Tuning a minibinder against a cupredoxin domain-containing protein

The target is a cupredoxin domain-containing protein, and the site is a patch of its surface loops. The binder is a helical minibinder of 76 residues. Every structure and outcome here comes from computational prediction, with no affinity measured.

Target sequence: MARPKTFQTLLLASGLILTVGACSPPAGPTPSPSSTMTMDMGSSSQATIHVKDFAFTGANSAAAGTRISVMNMDGEAHSVTADDGSFDVTVQPGKTLDFTVPAKPGTYTYHCKFHADMHGTLTVR

Starting binder: NLVMEYYEQIQQLGKSIRSANRRINRLKREYRRVRRGSRRGREIMREIIKLMRRVSVDEEFLKELIMKMMIAILLQ

Structure prediction before any mutation:
Amino acid sequence: MARPKTFQTLLLASGLILTVGACSPPAGPTPSPSSTMTMDMGSSSQATIHVKDFAFTGANSAAAGTRISVMNMDGEAHSVTADDGSFDVTVQPGKTLDFTVPAKPGTYTYHCKFHADMHGTLTVR
Amino acid sequence: NLVMEYYEQIQQLGKSIRSANRRINRLKREYRRVRRGSRRGREIMREIIKLMRRVSVDEEFLKELIMKMMIAILLQ
């Protein structure tokens, strides 16, 4: 066959896992700039998942039952869709929408329902 | 409705693929205008490759979504 299967290159799953590990969150104590310390500043007081370049970044944890924002910085529509179905938010290009974090604590993996390789994790306390 | 959910996914993914292909074409035109071996040329080529990989993944998923929608239609 003309298609070299090996190109598919393992999908880099290994590299992905290795980099994200717990390393980042050691930083529970590293709020970004002081703005996260002032709760009466509306825009800075709510956790935000960022979507850019077909990737999820920003907030990766939230308290059960609270609100979280999803900011889509790409020119395409994306979604934050729980793998177990507990939340599904579609965010149009350049828009920000909020949703309510599940009431049950746990780790929720999620994906974009339009782009099969976009994955993220939300830890609910 | 499951059929409508697949249809919406197919439409959005199709837009994404077309957008990526348009950007690839623009980058190919720019690549022809830069000096061979330049830093700018290498940056353009890396972006083209990234977008081509994006399109390849999305095209495979699109085929899957279409199949799922057709099955859902038949099961109605």

The target's loops mix aromatic residues (Phe54, Phe114, His115) with small ones (Ala77, Ala116), acids (Asp53, Glu76, Asp117) and the basic Lys113. At the start, the binder's first helix rests Gln9 against target Lys113 and Phe114, while Gln12 also meets Phe114 and Ser16 hydrogen-bonds to target His115. Its second helix contributes Arg54, Val57, Asp58 and Phe61.

Each trial applies script-chosen mutations to the best design so far and is compared with that design. Mutated residues always belong to the binder.

Trial 1. Leu13, on the first helix, grazes target Phe114 and His115, while Asp58, on the second, sits near the like-charged target Asp117. Do Leu13 to Phe and Asp58 to Glu compromise predicted recognition of the target? Result: Yes, severely. The variant has no reliable pose from which to read contacts. Glutamate keeps the negative charge and phenylalanine adds bulk, so repulsion or crowding could be responsible.

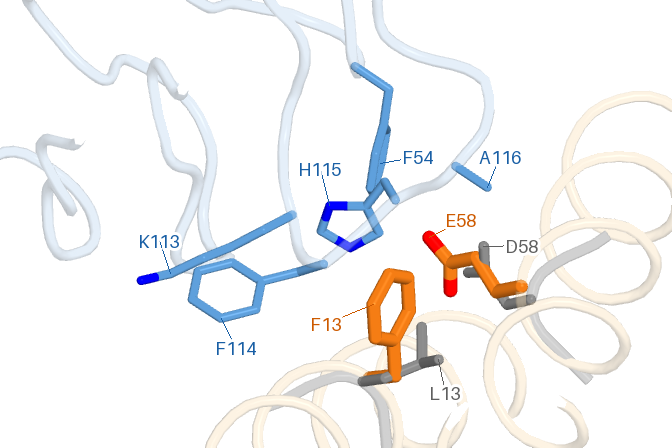
Leu13 to Phe and Asp58 to Glu overlaid near target Phe114, His115 and Ala116, with old side chains gray, new ones orange and target residues blue. Here and below, any dashes link polar atoms that lie close in one sampled model; some don't hold up in repeat predictions, and the text doesn't count them.

Trial 2. Binder Phe61, on the second helix, lies against target Phe114 and Ala116, while Leu13 only brushes the same loop. Suppose the binder takes Leu13 to Tyr and Phe61 to Leu: would that be an upgrade for predicted binding? Result: No, a large downgrade. The binder can no longer be placed with confidence. Leucine may lack the broad face that suits a neighboring aromatic ring, or tyrosine may be too large at position 13.

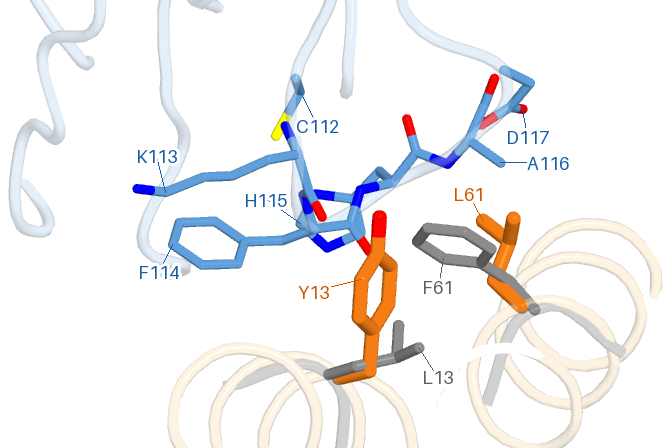
Phe61 to Leu and Leu13 to Tyr overlaid beside the target stretch from Cys112 to Asp117.

Trial 3. On the second helix, Arg54 leans on target Phe54 and forms a salt bridge with target Asp117, while Phe61 covers target Phe114 and Ala116. With Arg54 to Met and Phe61 to Tyr, is predicted binding stronger or weaker? Result: Much weaker. No dependable pose emerges. Methionine cannot form a salt bridge, and tyrosine brings a hydroxyl to a largely nonpolar contact. Either could be costly.

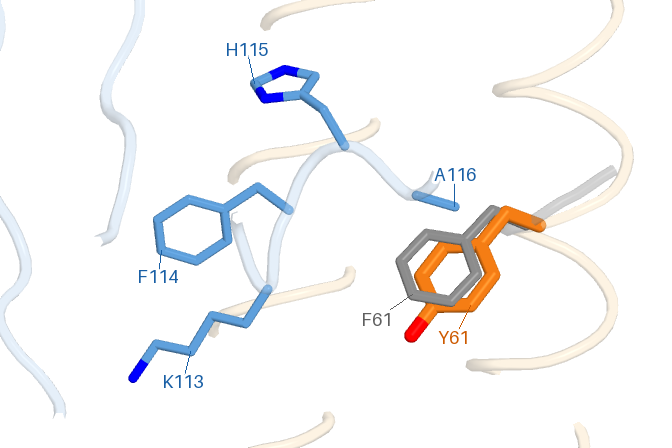
Phe61 to Tyr overlaid beside target Lys113, Phe114, His115 and Ala116.

Trial 4. On the first helix, Gln12 rests on target Phe114, and Leu13 lightly touches that ring and target His115. Is the variant with Gln12 to Asn and Leu13 to Gln expected to bind worse? Result: Yes, worse. Its placement is uncertain. The shorter asparagine may fall short of the ring, and glutamine may supply too little nonpolar surface next to it.

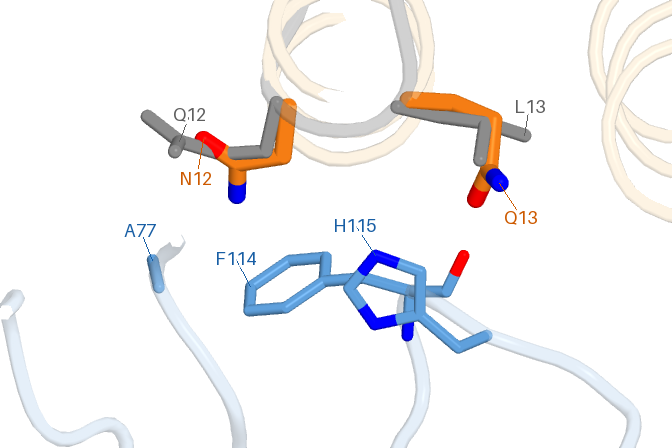
Gln12 to Asn and Leu13 to Gln overlaid near target Ala77, Phe114 and His115.

Trial 5. Glu8, on the first helix, skims target Phe114, which binder Phe61 contacts more fully. What do Glu8 to Asn and Phe61 to Trp do to the modelled strength of the complex? Result: They weaken it greatly, leaving no trustworthy pose. Tryptophan may be too bulky for this spot. Leucine, tyrosine and tryptophan have now all fared badly at position 61, though always alongside another mutation.

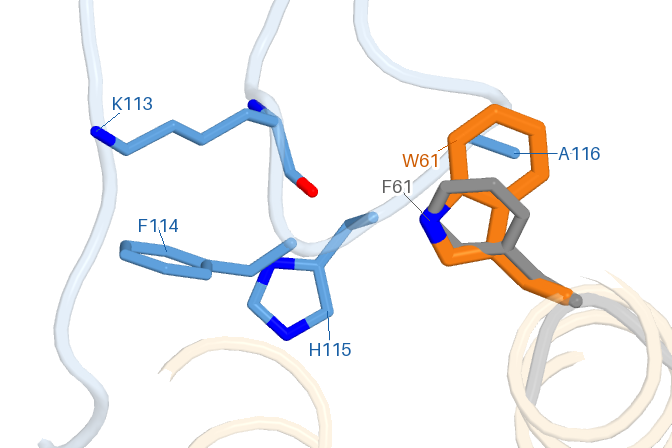
Phe61 to Trp overlaid against the target loop from Lys113 to Ala116.

Trial 6. Binder Ser16 hydrogen-bonds to target His115, and Arg54 engages target Phe54 and Asp117. Up, down or flat: where do Ser16 to Ala and Arg54 to Ala send predicted binding? Result: Sharply down. No convincing arrangement is found. Alanine can make neither the hydrogen bond nor the salt bridge, so both helices plausibly lose an anchor at once.

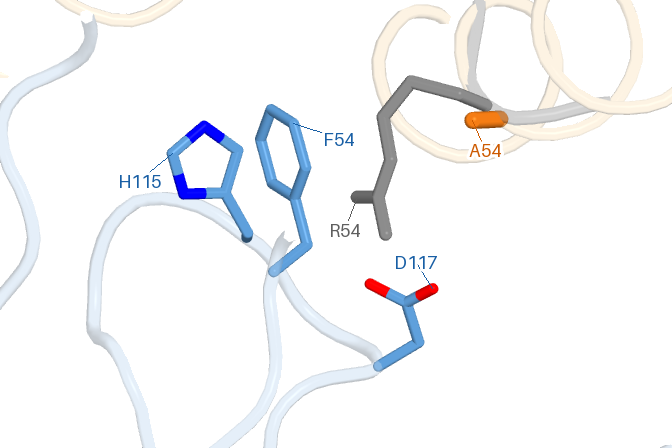
Arg54 to Ala overlaid near target Phe54, His115 and Asp117.

Trial 7. Glu8 has only a glancing contact with target Phe114, while Val57, on the second helix, sits against target Asp117. Do Glu8 to Ala and Val57 to Met compromise computed recognition? Result: Yes, recognition is compromised. The new contacts cannot be read reliably. The long methionine may fit poorly against the loop, but its effect cannot be separated from the loss of the glutamate.

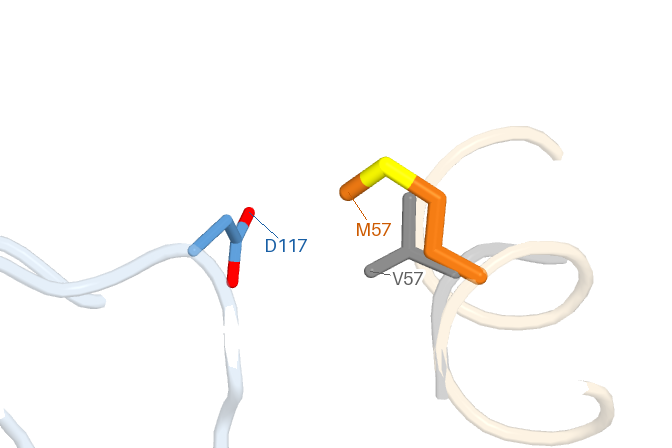
Val57 to Met overlaid next to target Asp117.

Trial 8. Arg26, on the first helix, makes no lasting contact with the target, and Val57 touches target Asp117. Would swapping Arg26 to Glu and Val57 to Ala be an upgrade for predicted binding? Result: No, a downgrade. The pose is uncertain. One possibility is that the starting interface has too little support elsewhere to spare the valine's packing.

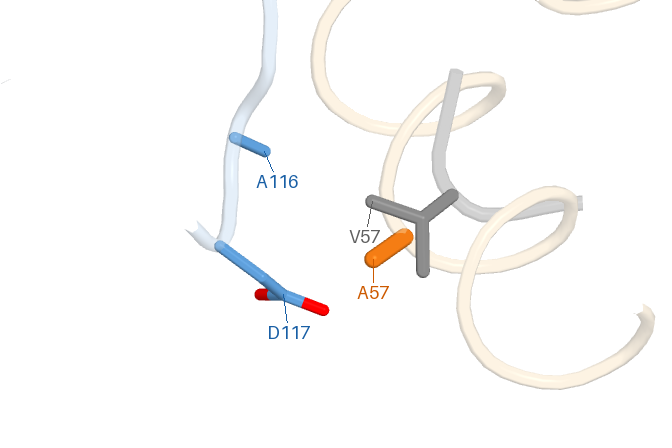
Val57 to Ala beside target Ala116 and Asp117.

Trial 9. Gln12 lies against target Phe114, and Ser19, two turns along the first helix, just reaches target Glu76. Which word fits predicted binding after Gln12 to Glu and Ser19 to Leu: stronger or weaker? Result: Much stronger, and both mutations are carried forward. The pose shifts, with Glu12 still on Phe114 and Leu19 packing against target Gly75 and Glu76. Binder Ser16 now touches Glu76 too, and binder Arg23 forms a salt bridge with it. Leucine's larger nonpolar surface may help the helix settle onto this additional loop, although neither mutation is tested alone.

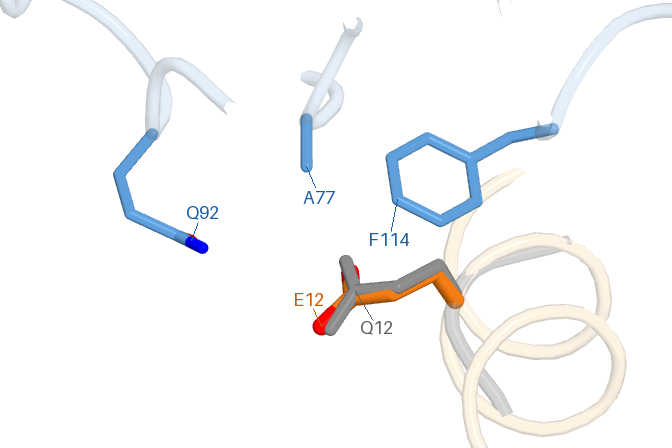
Gln12 to Glu overlaid near target Ala77, Gln92 and Phe114.

Trial 10. In the new best design so far, Glu8 brushes target Pro25 and Phe114, while Leu62, on the second helix, has no regular target partner. Are Glu8 to Ser and Leu62 to Ser predicted to make binding worse? Result: Yes, far worse, with no reliable pose. The old contacts do little to explain this. Leu62 might help hold the binder's helices together, a job that suits a small polar serine poorly.

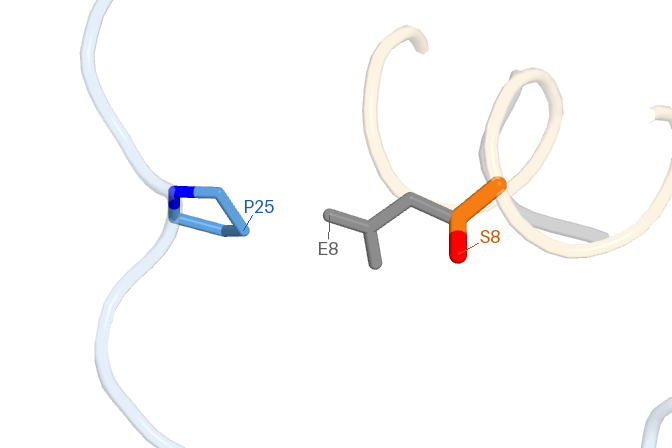
Glu8 to Ser overlaid near target Pro25.

Trial 11. On the second helix, Ile49 has no persistent target contact, and Asp58 still faces the negative charge of target Asp117. What do Ile49 to Arg and Asp58 to Asn do to the predicted strength of the complex? Result: They strengthen it, and both are kept. Arg49 finds no steady partner, but Asn58 hydrogen-bonds to target Asp117 and the backbone of target Ala116. A neutral amide of similar size probably turns repulsion into attraction, though Arg49 could help indirectly. As the pose shifts, binder Glu8 and Val57 settle against target Phe114 and Ala116 respectively, and Ser16 trades its packing on target Glu76 for a hydrogen bond. Leu19 leaves target Gly75, and the Arg23 salt bridge is lost.

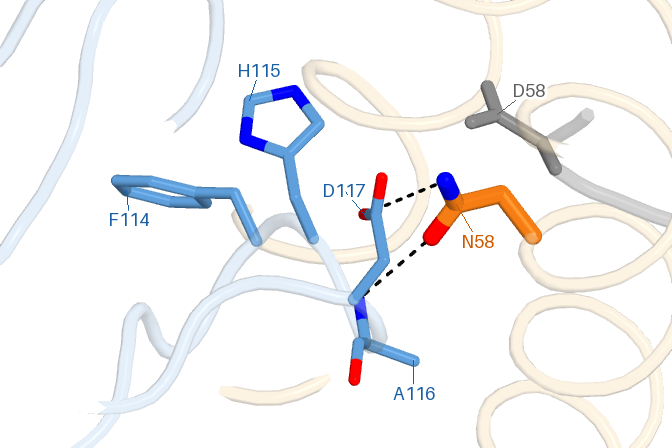
Asp58 to Asn beside target Phe114, His115, Ala116 and Asp117.

Trial 12. Glu8 now rests on target Phe114, while Lys63, on the second helix, makes no consistent target contact. Do Glu8 to Thr and Lys63 to Asp move predicted binding up or down, or leave it flat? Result: Flat, so neither is kept. The pose moves, and Thr8 only grazes Phe114. Close packing at position 8 seems dispensable, unless the two mutations offset each other.

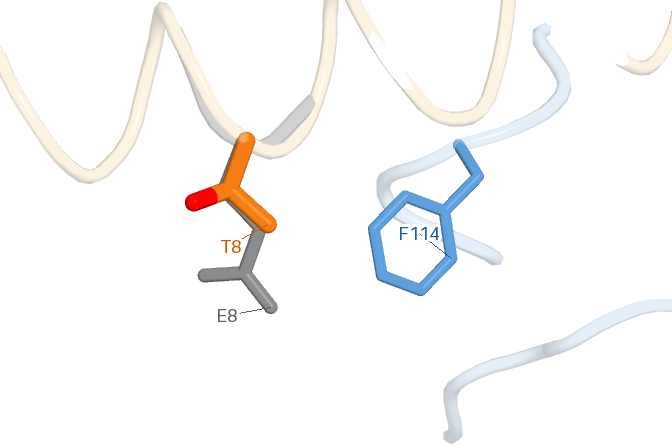
Glu8 to Thr overlaid beside target Phe114.

Trial 13. Ser16 hydrogen-bonds to both target Glu76 and His115, while its first-helix neighbor Arg18 has no stable target contact. Do Ser16 to Glu and Arg18 to Leu compromise modelled recognition? Result: Yes, badly. The binder has no well-defined placement. A likely cause is that glutamate puts a longer, negative side chain beside the acidic Glu76, where a small hydroxyl links two loops. Losing Arg18 may also contribute.

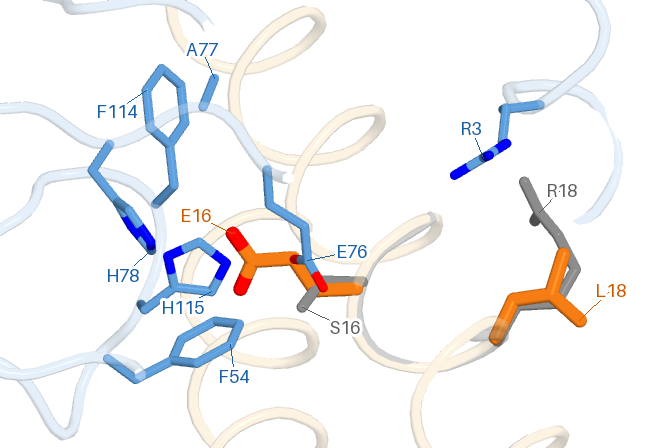
Ser16 to Glu and Arg18 to Leu overlaid with target residues including Glu76, His78 and His115.

Trial 14. Arg26 still lacks a steady target partner, and Val57 now lies against target Ala116. Suppose Arg26 to Glu and Val57 to Ala, the pair from trial 8, go into the best design so far: is that an upgrade for predicted binding? Result: Yes, an upgrade, and both are carried forward. Glu26 makes no lasting contact, and Ala57 only skims target Ala116 and Asp117. In the shifted pose, binder Leu13 packs against target His115 and Phe61 reaches target Lys113, although Glu12 nears the like-charged target Glu76 and Asn58 loses its hydrogen bond to Asp117. With the intervening mutations in place, a smaller residue 57 may let the helices reseat, though the charge reversal at 26 could matter too.

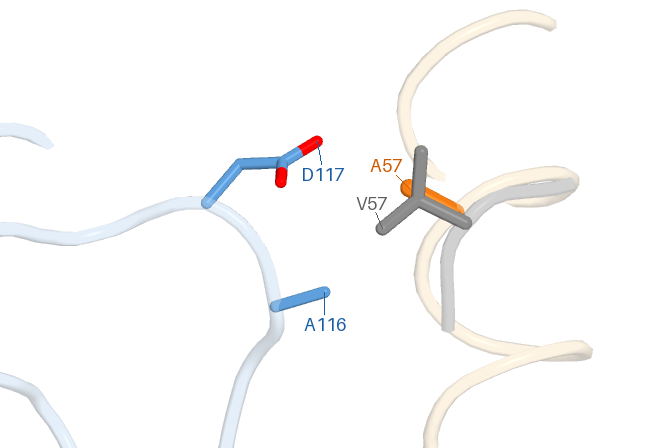
Val57 to Ala next to target Ala116 and Asp117.

Trial 15. Glu12 sits near target Glu76, leans on target Phe114 and hydrogen-bonds to the backbone of target Ala77. Asn58 bonds to the backbone of target Ala116. Is computed binding stronger or weaker with Glu12 to Met and Asn58 to Met? Result: Much weaker, and no credible pose remains. Methionine side chains cannot replace these hydrogen bonds, a loss that probably outweighs any relief of charge repulsion.

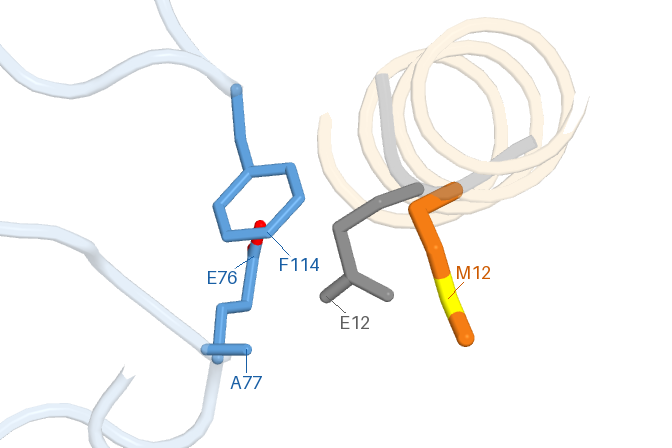
Glu12 to Met overlaid near target Glu76, Ala77 and Phe114.

Trial 16. Glu8 is back to a light touch on target Phe114, while Glu12 holds the backbone of target Ala77 despite the nearby target Glu76. Is the variant with Glu8 to Ala and Glu12 to Arg expected to bind worse? Result: Yes, far worse. Its pose is unresolved. Arginine looks like a natural partner for Glu76, but it is bulkier and cannot accept a hydrogen bond as glutamate can. That may matter more than charge, though Ala8 could share the blame.

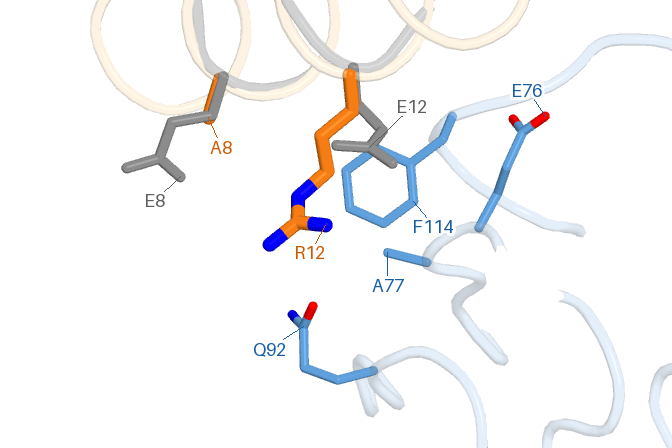
Glu12 to Arg and Glu8 to Ala overlaid near target Glu76, Ala77, Gln92 and Phe114.

Trial 17. Binder Arg54 now forms its salt bridge with target Asp53 while lying on target Phe54, and Ala57 brushes target Ala116 and Asp117. What do Arg54 to Lys and Ala57 to Ser do to the predicted strength of the complex? Result: They weaken it greatly, and the binder cannot be reliably positioned. Lysine keeps the charge but lacks arginine's flat guanidinium group, which may suit an acid and a ring together. Serine's hydroxyl may also be awkward to bury.

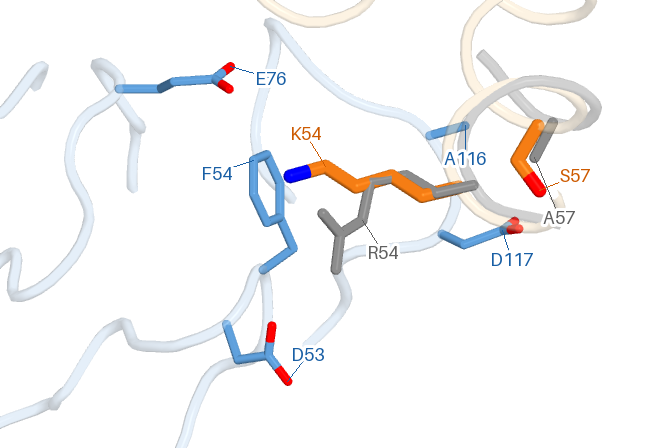
Arg54 to Lys and Ala57 to Ser overlaid near target Asp53, Phe54, Ala116 and Asp117.

The best design overall comes from trial 14. It carries Gln12 to Glu, Ser19 to Leu, Arg26 to Glu, Ile49 to Arg, Val57 to Ala and Asp58 to Asn. It is predicted to bind far better than the start, with a confidently modelled interface.

Final binder: NLVMEYYEQIQELGKSIRLANRRINELKREYRRVRRGSRRGREIMREIRKLMRRVSANEEFLKELIMKMMIAILLQ

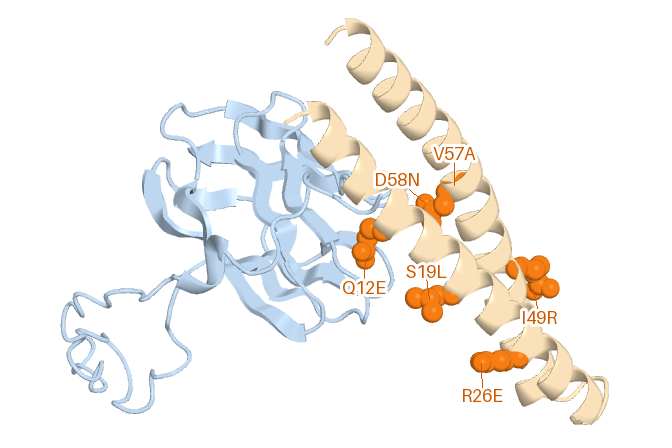
The whole final complex, with the target pale blue, the binder pale orange and side chains that differ from the start as orange spheres.

So what does this target want? The predictions favor packing around its loop from Lys113 to Ala116. Binder Phe61 spans that stretch, Gln9 rests on target Lys113 and Phe114, and Leu13 meets target His115. On the neighboring loop, a leucine at binder position 19 lies against target Glu76.

Around that packing, they favor polar side chains of particular shapes: glutamate at 12 for the target's Ala77 backbone, a small serine at 16 between target Glu76 and His115, and neutral asparagine at 58 for the target's Ala116 backbone. Binder Lys50 and Arg54 supply positive charge for target Asp53, with the arginine also covering target Phe54. Alanine at 57, paired with glutamate at 26, is favored only after the other changes.

The predictions argue against an acid at binder position 16 or 58, an aromatic ring at 13, a serine at 62, and replacing Glu12, Arg54 or Phe61, the last two even with close relatives. Because the mutations all come in pairs, each of these single-position preferences remains an inference.